# Fitting an antibody to a patch of mixed charge

How can an antibody grip a surface where positive and negative side chains lie side by side? A charge that attracts one residue may repel its neighbor, and any polar group that is buried needs a partner to replace the water it loses. The site considered here poses this problem, with arginines and acids among histidines and prolines. It belongs to a DNA-binding phage zinc finger domain-containing protein from Streptomyces, and the binder is an antibody Fv.

Target sequence: MSKPRSAPMPAALRAGRPAPHPARTVRCPHCTAAIGVACTTISGRHRKLHPCPARETLWVLTTACCTTCQVEPGIACHDNGRRREDVHPARYTEAQEMAA

Starting antibody: VH: EVKLHQSGAELVNPGASVKISCKAPGYSLTDSFMEWVKQRPGHGLEWIGEIDPRQGSINYNEKFKDKATFTADTSSNTAYMQLSSLTSDDSAVYYCAKGRFDYWGQGTTVTVSS VL: DIELTQSPSSMYASLGERVTITCKASQDVSKQLNWFQQKPGKSPKTLIYHTDYLEDGVPSRFSGSGSGQDYSLIISSLEFEDMGIYYCLQRESSSYTFGGGTKLELK

Backbone model:
């Protein structure tokens, strides 16, 4: 869901009810949080506002193409055929813009 | 607290090899890449390389490609780094790290006698 | 390789002081920059990933900022437990590199 970035207060500051992070649209491969549910620490004791890095990577790679290594959604980024653990920065930026 | 467990300190002769183990109790070795890092006394941190234990792919820092060899044994949940042809420049503390550097081993000190 | 230059290499600061440590990359690292703290005899600990995201359990007095080649770690009000060495790391390229470190000591 794309939300307007403006708020009732001055536009540079967002207070109140921020939208859930778009990575919540996938199950977390690290802490196993379900779709729509916030990540937790590995012990399960504390909720995290920011998703686990692995969850973000999964969300990005399933959402956006990568113009740097020219892979389709669902395919991991690579450097000359060597798989990257994370995505190229341009792919991350594209996924964020698509969710805005 | 999640910690990686590394093998103990090594005192070795020049030209020898050592193999450092890094065990990941409490979570699967295949959940993330394993990173290896060198720290010499009074020096900073140097990235040696990484292994993807799920697919077996390895990415070495070019500086270390003829020095270090990575393996992983998913059945024992343990990764290994072998350092070969040791010289005094290889005396350092070596760390393993996982989870995009969120979890670190305690370090393994390698001392190459002069 | 992308070279990371940290400034200062060492510094003294007083409790409660605002501390800024910089990391300059030899080329654009597109916010793929992390910050670590290492206390004497201990393993490094992640403070910040992706320029400005605090790791779980890191006090809110730590923050990060930057883009392109220029990045900063900020401690808004120095505490005694914040002494140690701080490193930046870039993960934009296929060969990760650390900065040379910044040693932070109490005045």
């Amino acid at each position: 869901m794309s939300k307007p970035r403006s708020a009732p207060m001055p536009a540079a500051l967002r207070a109140g009810r921020p939208a859930p992070h778009p990575a919540r649209t996938v199950r977390c491969p690290h802490c196993t949080a379900a779709i729509g549910v916030a990540c937790t620490t590995i012990s399960g004791r504390h909720r995290k506002l920011h998703p686990c890095p692995a969850r973000e990577t999964l969300w990005v790679l399933t959402t956006a193409c990568c113009t740097t290594c020219q892979v389709e959604p669902g395919i991991a980024c690579h450097d000359n055929g060597r798989r990257r653990e994370d995505v190229h920065p341009a792919r991350y930026t594209e996924a964020q813009e698509m969710a805005a | 607290e999640v910690k990686l467990h590394q093998s103990g300190a090594e005192l070795v002769n020049p030209g020898a090899s050592v193999k450092i183990s890094c065990k990941a109790p409490g979570y699967s070795l295949t959940d993330s890449f394993m990173e290896w890092v060198k720290q010499r006394p009074g020096h900073g941190l140097e990235w040696i390389g990484e292994i993807d234990p799920r697919q077996g792919s390895i990415n070495y820092n070019e500086k270390f490609k003829d020095k270090a060899t990575f393996t992983a044994d998913t059945s024992s949940n343990t990764a290994y780094m072998q350092l070969s042809s040791l010289t005094s420049d290889d005396s350092a503390v070596y760390y393993c790290a996982k989870g995009r550097f969120d979890y670190w081993g305690q370090g393994t000190t390698v001392t190459v006698s002069s | 390789d992308i070279e990371l230059t940290q400034s200062p290499s060492s510094m003294y600061a007083s409790l409660g002081e605002r501390v800024t440590i910089t990391c300059k990359a030899s080329q654009d690292v597109s916010k793929q920059l992390n910050w670590f703290q290492q206390k004497p005899g201990k393993s490094p600990k992640t403070l910040i990933y992706h320029t400005d995201y605090l790791e779980d359990g890191v006090p809110s007095r730590f923050s990060g900022s930057g883009s392109g080649q220029d990045y900063s770690l900020i401690i808004s009000s120095l505490e005694f437990e914040d002494m140690g060495i701080y490193y930046c790391l870039q993960r934009e390229s296929s060969s990760y590199t650390f900065g040379g470190g910044t040693k932070l000591e109490l005045k």

All structures, and all verdicts on stronger, weaker or unchanged binding, come from computation rather than measurement. Residues are numbered sequentially along each chain, not by an antibody numbering scheme. Each round modifies the parent sequence, meaning the best design up to that point.

## Round 1

What happens with light-chain Y53N and D56E in CDR-L2, plus E92D in CDR-L3?

Prediction: The variant is predicted to bind worse and is set aside. In the parent sequence, light-chain Y53 rests against target H50, D56 forms a salt bridge with target K48, and E92 hydrogen-bonds to target R84 through the backbone. The substitutions remove a ring and change the reach of both acids. Any of these could matter, but the variant cannot be placed reliably enough to tell.

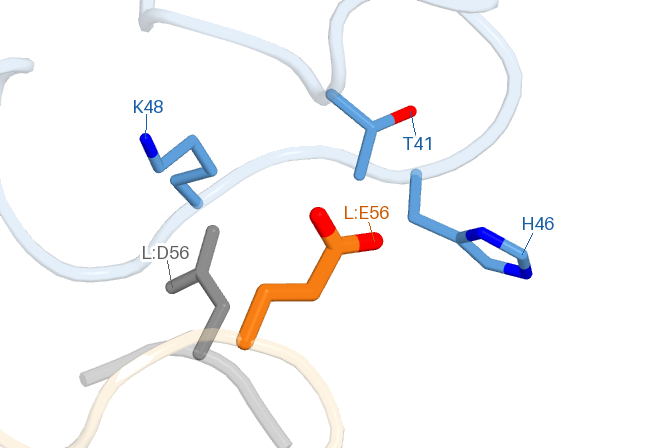
Light-chain D56E near target T41, H46 and K48, with the old side chain gray, the new one orange and target residues blue. Only one of the repeated predictions is pictured each time, with dashes for its possible hydrogen bonds; the text counts only contacts that most of the models share.

## Round 2

How does the antibody fare with heavy-chain Y103L and light-chain Y53F and S94Q?

Prediction: It is predicted to bind far worse, so the parent sequence stays. Heavy-chain Y103, in CDR-H3, both touches and hydrogen-bonds to target H30, and leucine offers neither ring nor hydroxyl. Light-chain Y53F keeps the ring that lay against target H50, while S94Q lengthens a side chain beside target D79. With the new pose uncertain, losing the tyrosine at H30 is only a plausible cause.

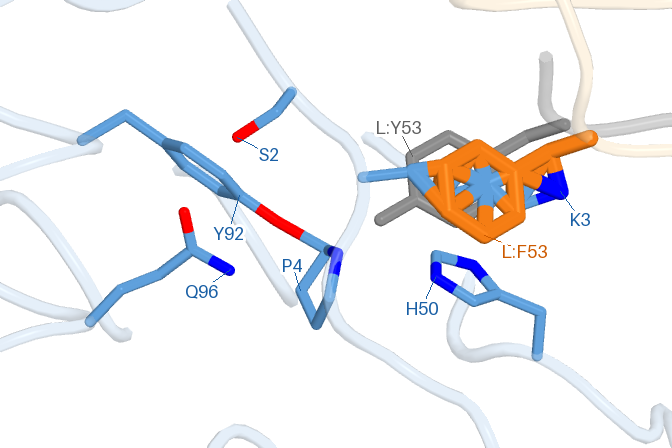
Light-chain Y53F with target residues including H50, Y92 and Q96.

## Round 3

What follows from light-chain Q32E, in CDR-L1, together with E92D?

Prediction: This pair is predicted to bind far worse and is dropped. Light-chain Q32 only grazes target P89, and E92 makes the backbone hydrogen bond to target R84. No dependable pose emerges, but an added acid may be unwelcome near a nonpolar proline and the acidic target D86.

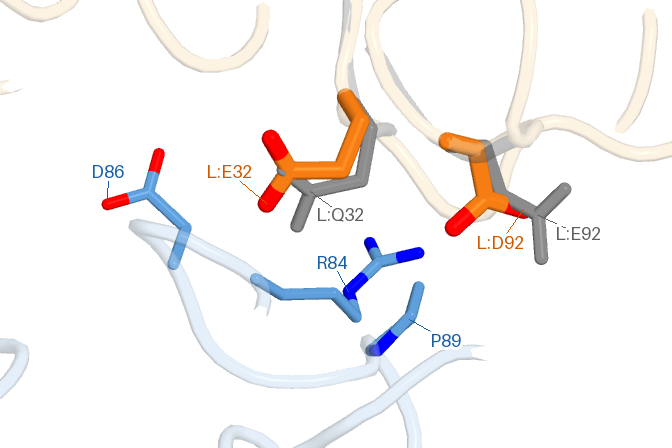
Light-chain E92D and Q32E, overlaid on the parent sequence's pose, with target R84, D86 and P89.

## Round 4

What is the effect of heavy-chain D52Y and N59Y, both in CDR-H2?

Prediction: The antibody is expected to bind far worse, and neither tyrosine is kept. Heavy-chain D52 forms a salt bridge with target R83, and N59 hydrogen-bonds to target R82. Aromatic rings can stack against arginine, but these remove a complementary charge and add bulk, which may explain the result. Their own contacts remain unresolved.

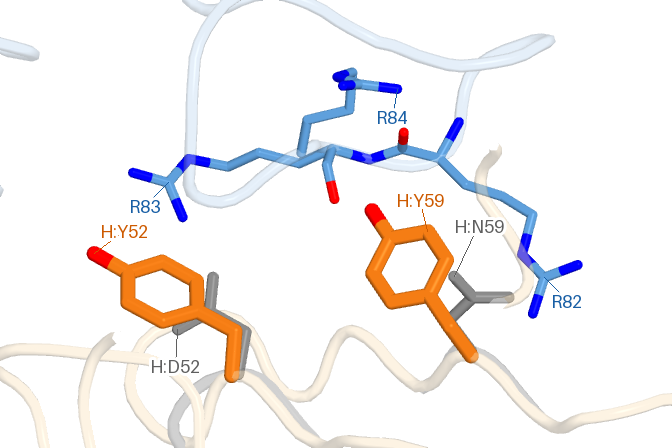
Heavy-chain D52Y and N59Y, superimposed on the parent sequence's pose, with target R82, R83 and R84.

## Round 5

How do heavy-chain Y103D and light-chain S30R and R91Y affect binding?

Prediction: Together they are predicted to make it far worse, and the parent sequence stands. Light-chain R91, in CDR-L3, pairs with target E85 and D86, salt bridges that tyrosine cannot make. Heavy-chain Y103D removes the ring at target H30, and light-chain S30R puts a long, charged side chain where serine meets target P89. The modelled pose is too uncertain to apportion the loss.

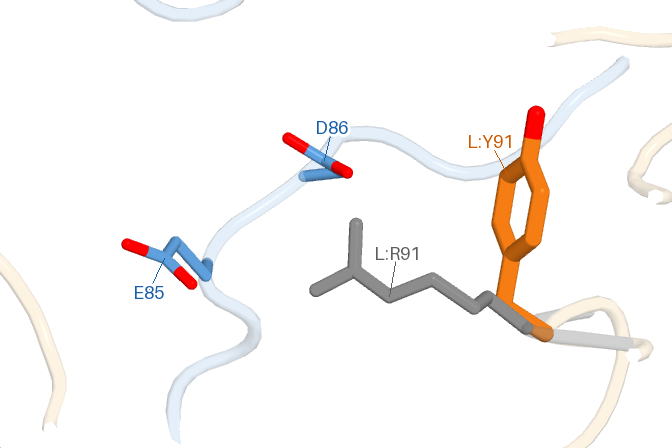
Light-chain R91Y, laid onto the parent sequence's pose, with target E85 and D86.

## Round 6

What happens with heavy-chain Q55D, in CDR-H2, and light-chain E92Y?

Prediction: The variant is predicted to bind better and becomes the parent sequence. Light-chain Y92 keeps the backbone hydrogen bond to target R84 and adds contact with target P89. Aromatic faces sit well against proline rings, so this is a likely source of the gain. Heavy-chain Q55 only brushed target R83, and D55 has no consistent partner here, though a contribution from its charge cannot be excluded.

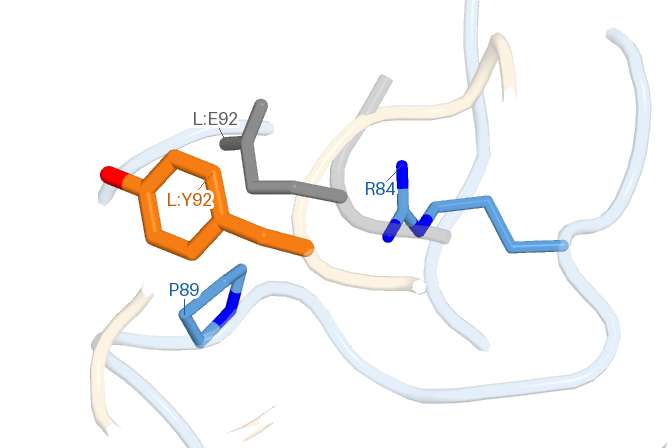
Light-chain E92Y with target R84 and P89.

## Round 7

What do heavy-chain D31N and F33W in CDR-H1 do alongside S57N in CDR-H2?

Prediction: The combination is predicted to bind far worse and is not retained. In the parent sequence, heavy-chain F33 lies along target R83, R84 and E85, while S57 just reaches target R82 and D31 makes no lasting contact. The substitutions enlarge two side chains and remove a charge. Without a trustworthy pose, the contacts offer no explanation.

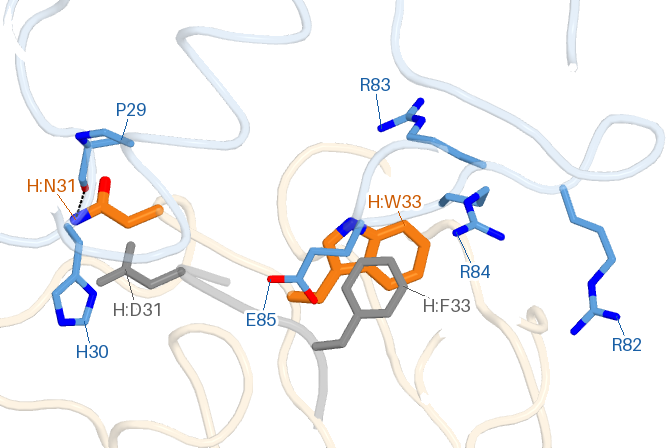
Heavy-chain F33W and D31N with target P29, H30 and R82 through E85.

## Round 8

What if heavy-chain D31N and F33W come instead with D102L, in CDR-H3?

Prediction: This version is predicted to bind better, and all three substitutions enter the parent sequence. Heavy-chain W33 covers target R83, R84 and E85 with a broader ring and keeps the backbone hydrogen bond to E85. Heavy-chain N31 lightly touches target P29, while position 102 has no stable contact before or after.

Elsewhere in the heavy chain, Y27 gains a hydrogen bond to target H30, D55 a salt bridge with target R83, and N59 a hydrogen bond to that arginine's backbone. Heavy-chain R100 loses its bond to the backbone of target E85. The contrast with round 7 shows that D31N and F33W can be accommodated, but not whether S57N hurts, D102L helps, or both.

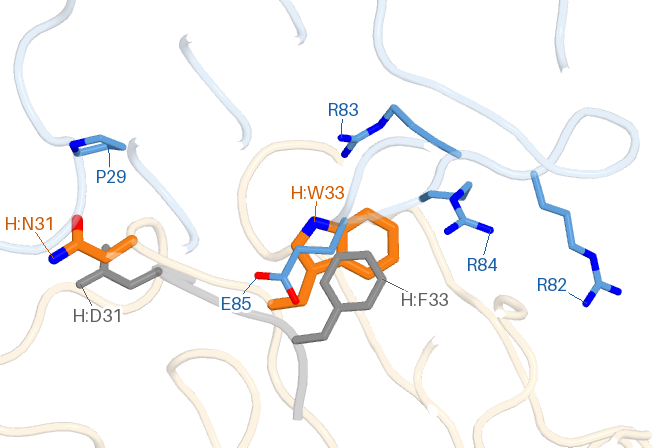
Heavy-chain F33W and D31N with target P29 and R82 through E85.

## Round 9

What comes of heavy-chain D52W with light-chain Y49I, a framework substitution?

Prediction: Binding is expected to be far worse, leaving the parent sequence unchanged. Tryptophan cannot replace the salt bridge from heavy-chain D52 to target R83, and isoleucine lacks the flat face that light-chain Y49 presents to target P53. The new arrangement is unresolved. As in round 4, an aromatic at position 52 accompanies a large loss, suggesting that the acid matters.

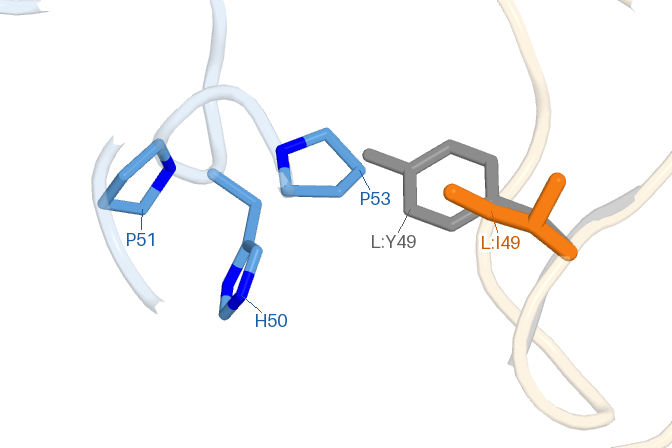
Light-chain Y49I, overlaid on the parent sequence's pose, with target H50, P51 and P53.

## Round 10

How does the design respond to heavy-chain L102V and light-chain Y92N?

Prediction: It is predicted to bind worse, and both substitutions are discarded. Light-chain N92 preserves the backbone hydrogen bond to target R84 but loses the contact with target P89, supporting a role for the ring. Heavy-chain V102, like leucine, stays off the target. Hydrogen bonds from heavy-chain Y27 to target H30 and from light-chain S94 to target D79 also disappear, so the cost may be spread out.

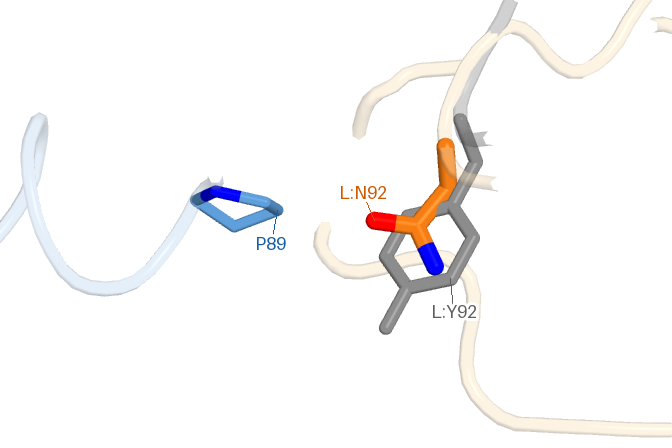
Light-chain Y92N with target P89.

## Round 11

What results from heavy-chain N31P and R100D with light-chain Y92F?

Prediction: The set is predicted to bind far worse and is not carried forward. Heavy-chain R100, in CDR-H3, lies against target P53 and A54 and forms salt bridges with target E85 and D86. Aspartate would face those acids with a like charge, making it the leading suspect, although no reliable pose confirms this. Proline may also constrain CDR-H1 near target P29, whereas light-chain F92 retains a ring that could meet target P89.

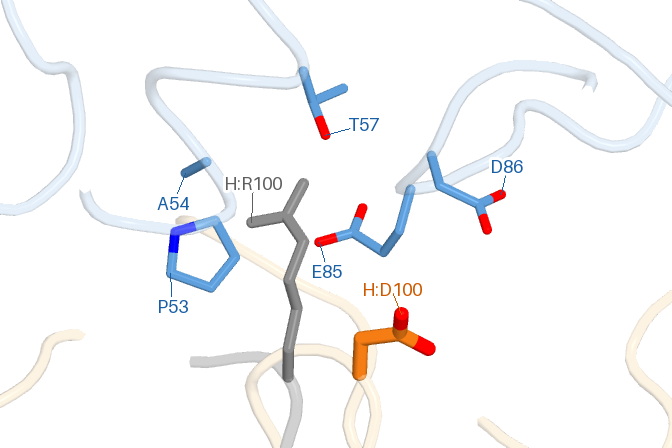
Heavy-chain R100D with target P53, A54, T57, E85 and D86.

## Round 12

What is the outcome of heavy-chain L102F and Y103A with light-chain S30N?

Prediction: The variant is expected to bind far worse, so the parent sequence remains. Alanine removes the ring and hydroxyl with which heavy-chain Y103 engages target H30, echoing rounds 2 and 5. Heavy-chain L102F enlarges a residue with no regular target contact, and light-chain S30N adds an amide beside target P89. Where this variant sits is unclear, and the effects cannot be separated.

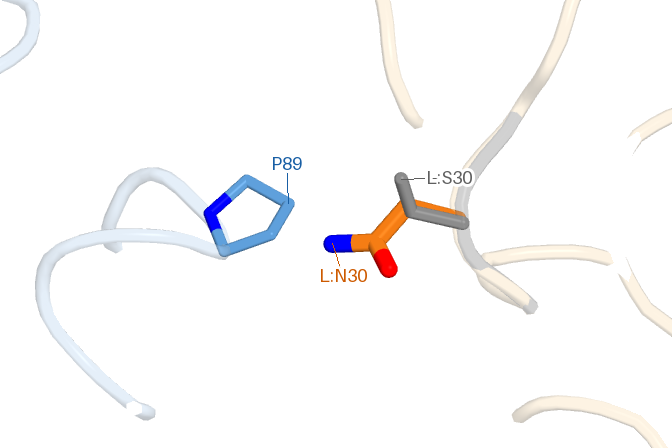
Light-chain S30N, superimposed on the parent sequence's pose, with target P89.

## Round 13

How do heavy-chain W33R and light-chain S30Y change the picture?

Prediction: They are predicted to make binding far worse and are left behind. Heavy-chain R33 keeps the tryptophan's contacts and adds a hydrogen bond to the backbone of target R83, but it also brings positive charge close to that arginine. Light-chain Y30 touches target P89, as serine did.

Heavy-chain R100 regains its bond to the backbone of target E85, yet loses its salt bridge with E85 and its contact with target A54. Heavy-chain N59 releases the backbone of target R83. Repulsion and disturbed neighbors plausibly outweigh the new hydrogen bonds.

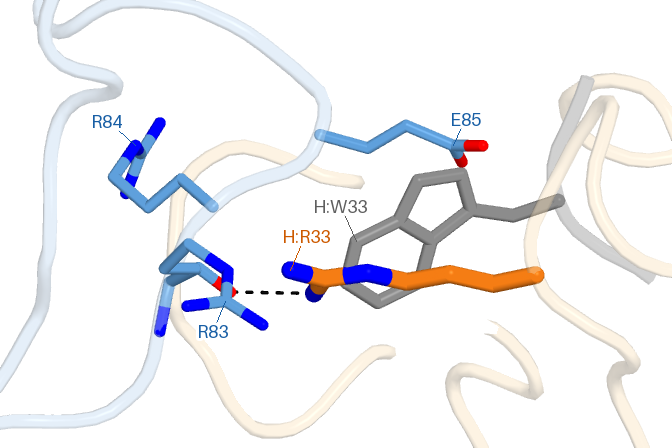
Heavy-chain W33R with target R83, R84 and E85.

## Round 14

What happens with heavy-chain Y103W and light-chain S94F?

Prediction: The antibody is predicted to bind worse, and the parent sequence is retained. Heavy-chain W103 still rests against target H30 but no longer hydrogen-bonds to it. Light-chain F94 trades serine's hydrogen bond to target D79 for contact with target D79, R82 and R84. Heavy-chain Y27 also loses hold of target H30, and heavy-chain R100 packs less closely against target D86. Extra aromatic surface apparently does not repay these losses.

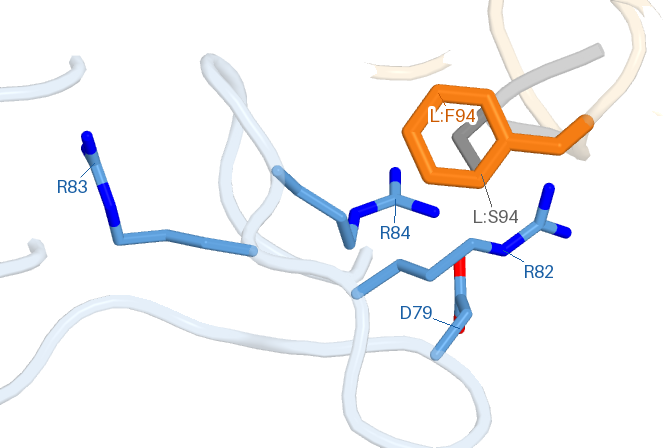
Light-chain S94F with target D79, R82, R83 and R84.

## Round 15

What is the effect of heavy-chain N31D together with light-chain Y92D?

Prediction: This pair is predicted to bind far worse and is not adopted. Light-chain D92 keeps the backbone hydrogen bond to target R84 but loses target P89, as asparagine did. Heavy-chain D31 skims target P29 much as N31 does, and light-chain S94 gains a backbone hydrogen bond to target D79. The contacts alone hardly explain so large a drop, and the added negative charges may contribute.

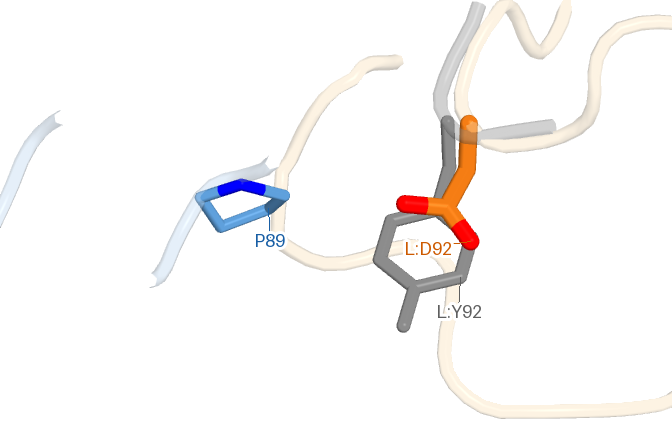
Light-chain Y92D with target P89.

## The resulting design

The best design comes from round 8 and carries heavy-chain D31N, F33W, Q55D and D102L with light-chain E92Y. It is predicted to bind far better than the starting antibody, with moderate confidence in the modelled interface.

Final antibody: VH: EVKLHQSGAELVNPGASVKISCKAPGYSLTNSWMEWVKQRPGHGLEWIGEIDPRDGSINYNEKFKDKATFTADTSSNTAYMQLSSLTSDDSAVYYCAKGRFLYWGQGTTVTVSS VL: DIELTQSPSSMYASLGERVTITCKASQDVSKQLNWFQQKPGKSPKTLIYHTDYLEDGVPSRFSGSGSGQDYSLIISSLEFEDMGIYYCLQRYSSSYTFGGGTKLELK

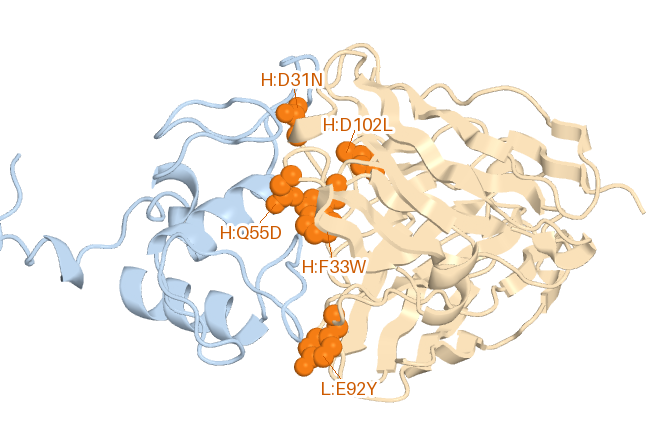
The whole final complex, with the target pale blue, the antibody pale orange and side chains that differ from the start shown as orange spheres.

## What this target wants

Since every round combines substitutions, preferences at single positions are inferences. The predictions favor matching the charges along the target's R82 to D86 loop: arginines at heavy-chain 100 and light-chain 91 for target E85 and D86, and aspartates at heavy-chain 52 and 55 for target R83. Between them, heavy-chain 33 suits a broad, uncharged aromatic ring.

Around this core, the predictions favor tyrosines: light-chain 92 against target P89, light-chain 49 and 53 against target P53 and H50, and heavy-chain 27 and 103 hydrogen-bonding to target H30. Small polar side chains suit heavy-chain 59 and light-chain 94, which bond to the backbone of target R83 and to target D79, respectively. Heavy-chain L102 belongs to the favored combination, though no direct contact explains it.

The predictions argue against removing or reversing the paired charges, placing arginine at heavy-chain 33, putting a small polar or acidic residue at light-chain 92, and giving up a salt bridge or hydrogen bond for bulk alone.